Q: What is the target, and where does the binder sit on it?

A: It is an Enterocin A Immunity protein from Lachnospiraceae, or possibly one domain of it. The site is almost entirely helical and mixes charged, polar and hydrophobic side chains. Every structure and effect described here is a prediction, with no binding measurements behind it.

Q: Here is the target sequence: MLEEYIKDAIDDEMKDYLTTETYKQQGEEIEKLLYSLRSELTPDQVSTLNRLVNVLGQQHSDFASAAYLRGVVSGIALKNKTLGNKSE

The starting design, a 70-residue minibinder, is: MLRVLMYYDGFSFWVAVQDLDKNTSKYYKVSRAEPYDSEEFTEKKLEAIKLAKEKAKELGAEYKSDYPEN

How do they meet?

A: The binder uses its strands and loops. Its Tyr7 lies against target Arg38 and Asn50, its Asp9, Ser12 and Lys29 gather around target Glu31, and its Asp66 reaches target Ser47, Asn50 and Asn54. Each mutant is compared with the parent, meaning the best design so far.

Q: What does Glu34Ser do to the binder?

A: Predicted affinity stays about level, and the parent is kept. Glu34 sits in a loop and only grazes target Tyr23, while serine grazes target Leu18 instead. Binder Asp9 picks up a contact with target Leu34, to no evident benefit.

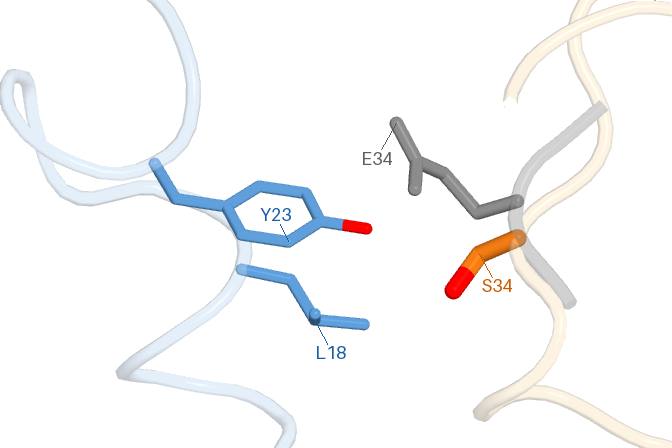
Glu34Ser near target Leu18 and Tyr23, with the old side chain in gray, the new one in orange and target residues in blue. These views use one predicted model apiece and draw its polar contacts as dashes; a bond that most other predictions lack is treated as absent in the text.

Q: And Tyr7Phe, in the first strand?

A: Computed binding goes up sharply, and this mutant becomes the parent. Both rings rest against target Arg38 and Asn50. Elsewhere, binder Asp9 settles against target Glu31, and binder Tyr27 loses its hydrogen bond to the backbone of target Arg38. These shifts hardly explain so large a gain, but tyrosine's hydroxyl may be costly to bury without a good partner.

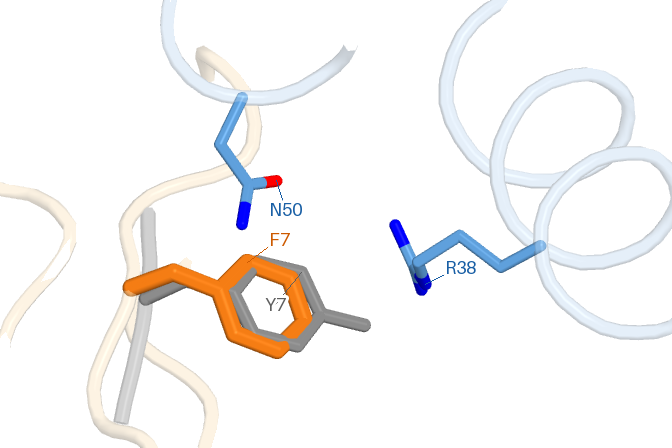
Tyr7Phe beside target Arg38 and Asn50.

Q: What about Phe7Glu at the same position?

A: It is predicted to bind far worse. Where phenylalanine lay against target Arg38 and Asn50, the mutant has no reliable docking at all. Glutamate could in principle pair with the arginine, but this spot seems to need a broad nonpolar surface more than a complementary charge.

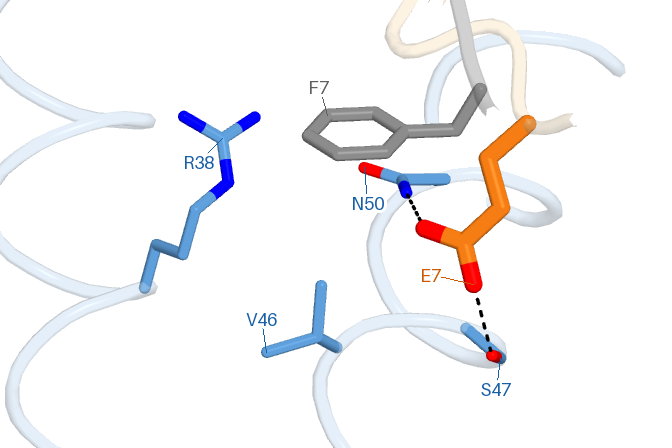
Phe7Glu with target Arg38, Val46, Ser47 and Asn50.

Q: How does Gln18Met fare?

A: It underperforms in silico. Gln18, in the second strand, touches target Pro43, and methionine extends that contact to target Val46. Meanwhile binder Asp9 comes away from target Glu31. The cause of the decline is unclear, but added hydrophobic contact is no guarantee of improvement.

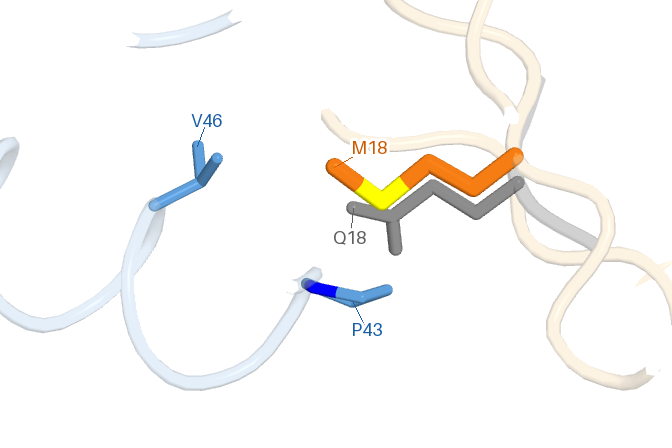
Gln18Met beside target Pro43 and Val46.

Q: What happens with Asp9Thr?

A: Predicted affinity rises, making this the new parent. The loop aspartate held a negative charge close to target Glu31. Threonine hydrogen-bonds to that glutamate and nestles against both it and target Leu34. Trading repulsion for a hydrogen bond probably outweighs the accompanying losses: binder Lys29's salt bridge to target Glu31 and binder Asn23's contact with target Thr42.

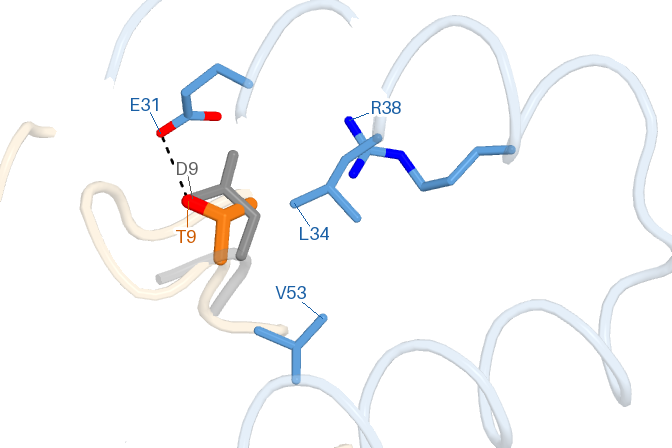
Asp9Thr among target Glu31, Leu34, Arg38 and Val53.

Q: How does Phe7Arg compare?

A: Computed binding goes down steeply, and the complex can no longer be placed with confidence. The substitution removes the ring from target Arg38 and Asn50 and may bring like charges together. Since glutamate also does badly here, the simplest inference is that neither charge can replace the aromatic packing.

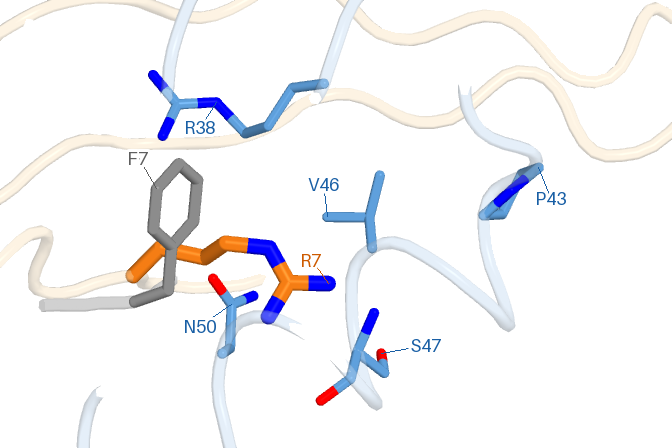
Phe7Arg, laid onto the parent's pose, with target Arg38, Pro43, Val46, Ser47 and Asn50.

Q: What does Ser12Lys bring?

A: A large fall in predicted affinity. Ser12, in the second strand, hydrogen-bonds to target Glu31 through both backbone and side chain. Lysine makes a salt bridge instead, but binder Thr9 loses its hold on that glutamate and binder Phe11 leaves target Gly27. The long side chain appears to disrupt a close-fitting arrangement worth more than the ion pair.

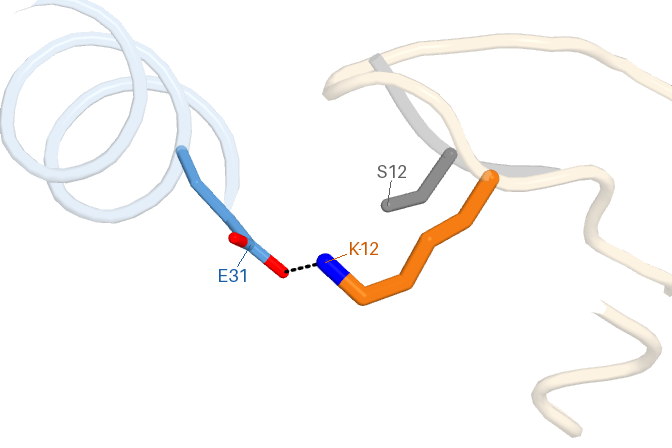
Ser12Lys beside target Glu31.

Q: And Tyr27Trp, in the third strand?

A: The mutant is predicted to bind much worse. Tryptophan lies against target Tyr35 and Arg38 just as tyrosine does, so the contacts offer no explanation. The larger ring may simply fit less comfortably.

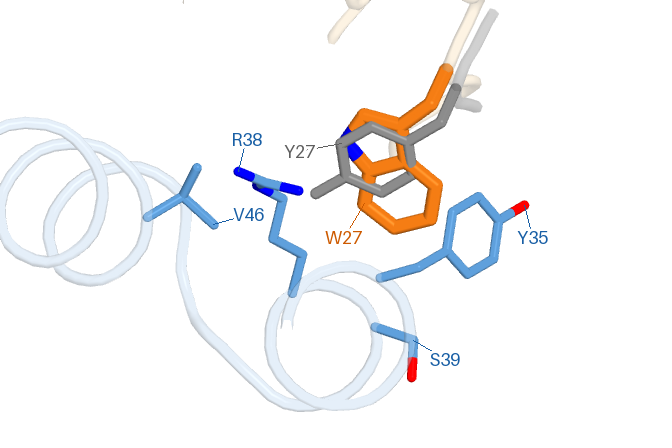
Tyr27Trp with target Tyr35, Arg38, Ser39 and Val46.

Q: What is the effect of Arg3Phe?

A: Computed binding goes down. Arg3, in the first strand, just brushes target Pro43, and phenylalanine finds no lasting contact. Binder Lys64 also loses its hydrogen bond to target Ser47, so the effect may be indirect.

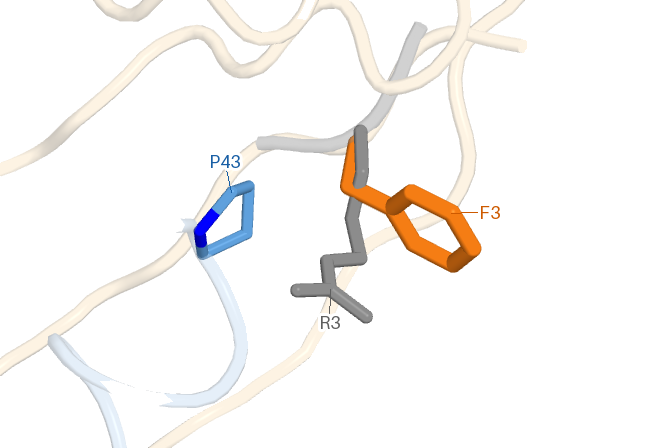
Arg3Phe near target Pro43.

Q: What about Leu5Phe, along the same strand?

A: It underperforms badly in silico. Leu5 makes only glancing contact with target Val46, Ser47 and Asn50, and with phenylalanine no dependable binding arrangement emerges. A lightly touching side chain does not necessarily mark spare room, and the rigid ring may crowd this helix.

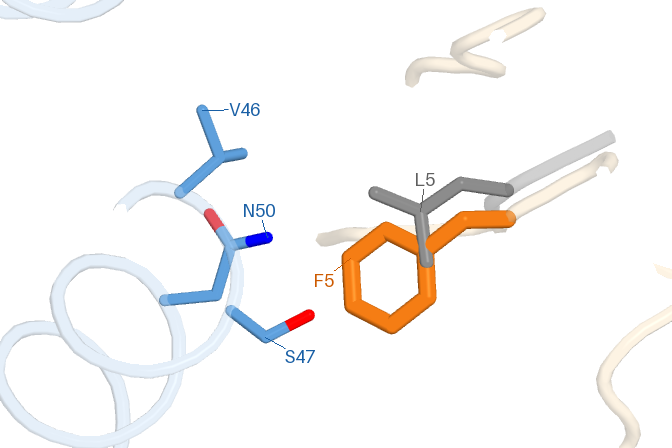
Leu5Phe, laid onto the parent's pose, with target Val46, Ser47 and Asn50.

Q: How does Leu5Met/Gln18Lys/Asp66Gly/Tyr67Leu do?

A: Predicted affinity falls a long way, with no trustworthy pose. In the parent, Leu5 and Gln18 barely reach the target, Tyr67 leans on target Asn54, and Asp66 hydrogen-bonds to target Ser47, Asn50 and Asn54. Losing the aspartate is a plausible cause, but this mutant cannot separate the substitutions.

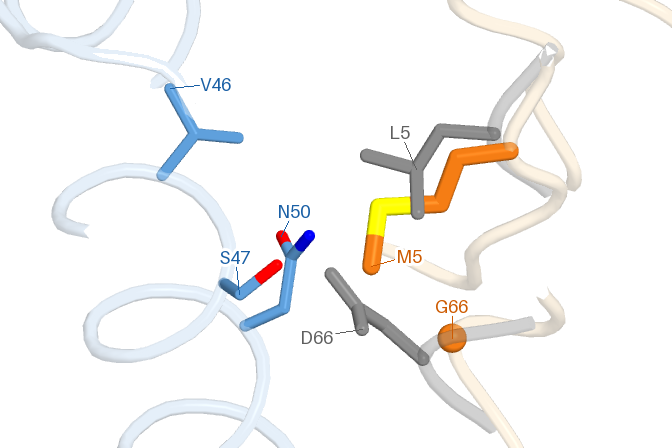
Asp66Gly and Leu5Met, laid onto the parent's pose, with target Val46, Ser47 and Asn50.

Q: And Arg3Lys/Phe11Tyr/Tyr27Arg/Lys64Gln?

A: This combination is predicted to bind far worse, and its placement is uncertain. It alters the binder's light touch on target Pro43, its rings against the target's Gly27 and Tyr35 regions, and its hydrogen-bonding partner for target Ser47. Arginine at binder position 27 could repel target Arg38, though that is conjecture.

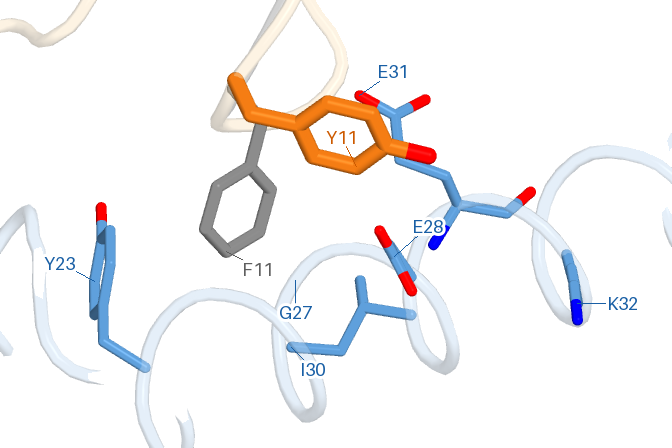
Phe11Tyr, laid onto the parent's pose, with target Tyr23, Gly27, Glu28, Ile30, Glu31 and Lys32.

Q: What does Phe11Tyr do alone?

A: Computed binding is essentially unchanged, so Phe11 stays. Either ring at this loop position covers target Tyr23, Gly27, Ile30 and Glu31. Unlike at binder position 7, a hydroxyl makes little difference, perhaps because it can remain in water.

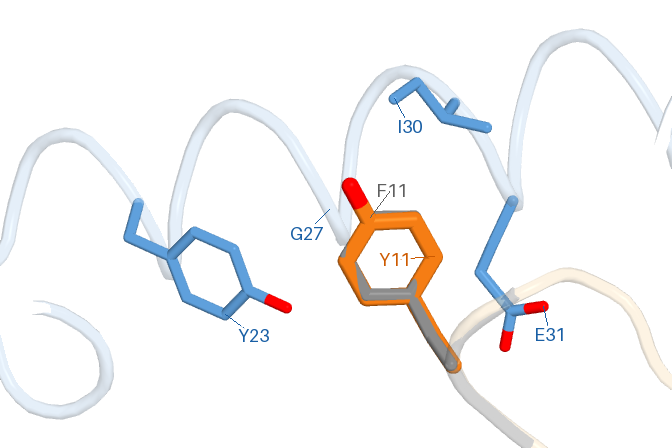
Phe11Tyr against target Tyr23, Gly27, Ile30 and Glu31.

Q: And Lys64Gln alone?

A: It performs on a par with the parent in silico and is not adopted. Glutamine keeps this fourth-strand position hydrogen-bonded to target Ser47, so the charge seems dispensable. With Phe11Tyr also tolerated, the earlier combination's decline points to Arg3Lys, Tyr27Arg or an interaction among the substitutions.

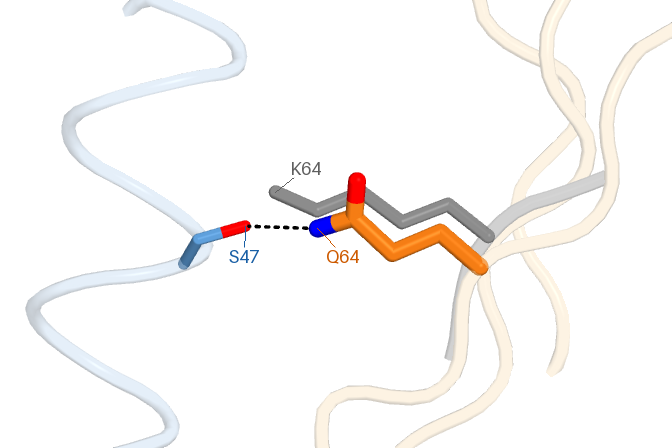
Lys64Gln beside target Ser47.

Q: What comes of Asp66Ser?

A: Predicted affinity falls heavily, and no convincing complex forms. In its loop, Asp66 fits against target Ser47 and Asn50 and hydrogen-bonds to both, while its backbone bonds to target Asn54. Serine is polar too, but probably lacks the reach and the branched, charged acceptor group needed. That also fits the result for the mutant containing Asp66Gly.

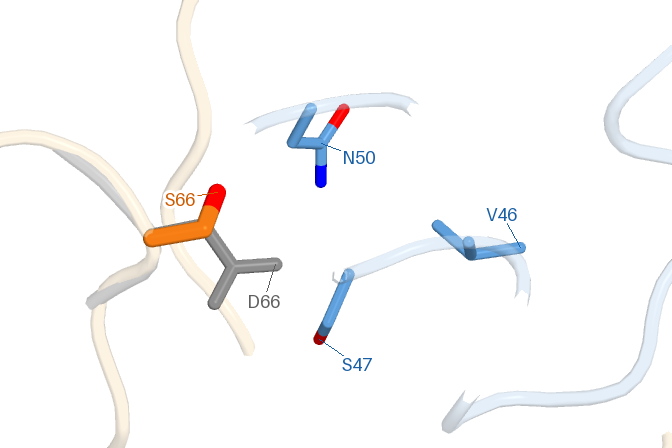
Asp66Ser, laid onto the parent's pose, with target Val46, Ser47 and Asn50.

Q: How about Phe11Glu?

A: It is predicted to bind about as well as the parent, which is retained. Glutamate gives up the ring's contacts with target Tyr23, Gly27 and Ile30, and sits against the like-charged target Glu31. Binder Glu34 now meets target Tyr23, which may compensate in part. Position 11 appears tolerant, and a nearby like charge is not always costly.

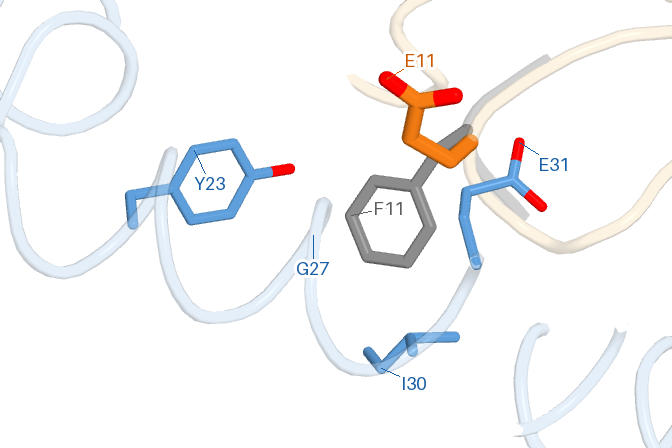
Phe11Glu with target Tyr23, Gly27, Ile30 and Glu31.

Q: What does Phe7Tyr do in the current parent?

A: Computed binding goes down. The ring still meets target Arg38 and Asn50, but binder Thr9 slips off target Leu34. The hydroxyl may nudge the neighbouring packing, and the preference for phenylalanine holds with either aspartate or threonine at binder position 9.

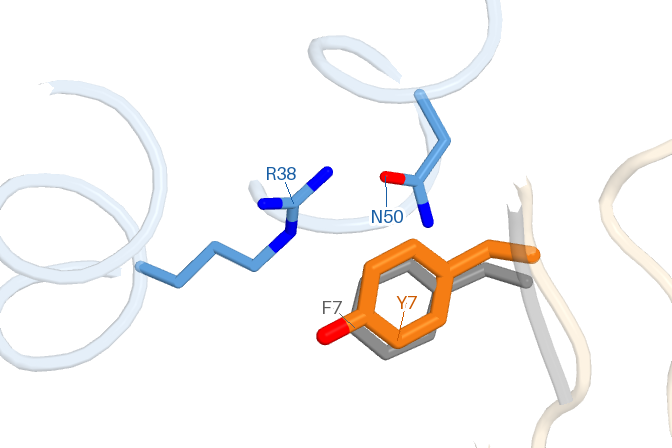
Phe7Tyr beside target Arg38 and Asn50.

Q: And Phe11Val/Tyr27Phe/Glu40Gly/Glu47Lys?

A: It outperforms the parent in silico and takes its place. Val11 keeps contact with target Gly27, Ile30 and Glu31 but not Tyr23. Phe27 stays on target Arg38 and exchanges target Tyr35 for Val46, a suitable neighbour for a nonpolar ring. Binder positions 40 and 47, in the helix, make no steady target contact before or after.

Elsewhere, binder Trp14, Gln18 and Asn23 gain packing against target Glu31, Pro43 and Thr42 respectively, while binder Tyr67 leaves target Asn54. No single substitution can be given the credit.

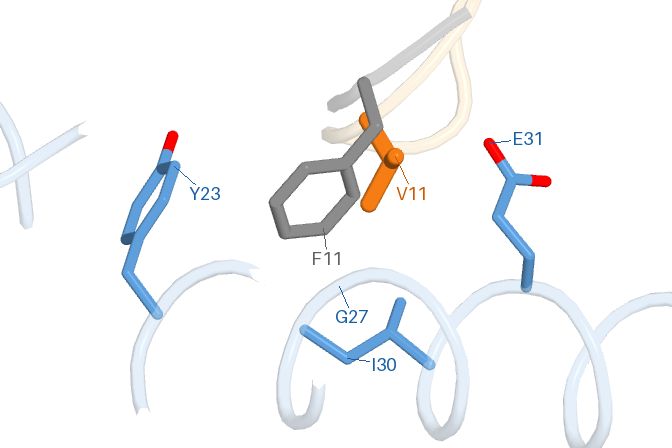
Phe11Val with target Tyr23, Gly27, Ile30 and Glu31.

Q: Which design is best overall?

A: That last mutant, which carries Tyr7Phe/Asp9Thr/Phe11Val/Tyr27Phe/Glu40Gly/Glu47Lys relative to the start. It is predicted to bind far better than the starting design, with a confidently modelled interface.

Its sequence is: MLRVLMFYTGVSFWVAVQDLDKNTSKFYKVSRAEPYDSEGFTEKKLKAIKLAKEKAKELGAEYKSDYPEN

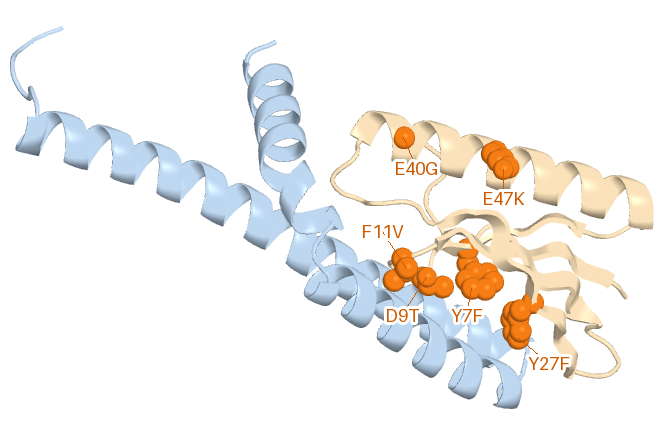
The final complex, with the target in pale blue, the binder in pale orange and side chains that differ from the start as orange spheres.

Q: What does this target want from a binder?

A: The predictions favor a plain aromatic ring at binder position 7, against target Arg38 and Asn50, and aspartate at position 66, hydrogen-bonding to target Ser47 and Asn50. Around target Glu31 they favor small, neutral hydrogen-bond donors, namely binder Thr9 and Ser12.

In the best model, binder Trp14 also engages target Glu31 and Tyr35, and binder Phe27 covers target Arg38 and Val46. Binder Gln18, Leu20 and Asn23 surround target Pro43. Further along, binder Glu34 meets target Leu18 and Tyr23, binder Tyr36 rests on target Ile10, Met14 and Ala64, and binder Ser38 hydrogen-bonds to target Asp11. Binder position 11 accepts varied side chains, and position 64 takes either lysine or glutamine.

The predictions disfavor a charge or hydroxyl at binder position 7, aspartate at 9, lysine at 12 and serine at 66. They also disfavor phenylalanine at 3 or 5, methionine at 18 and tryptophan at 27. On this surface, computed binding seems to reward a close fit more than added bulk or an extra salt bridge.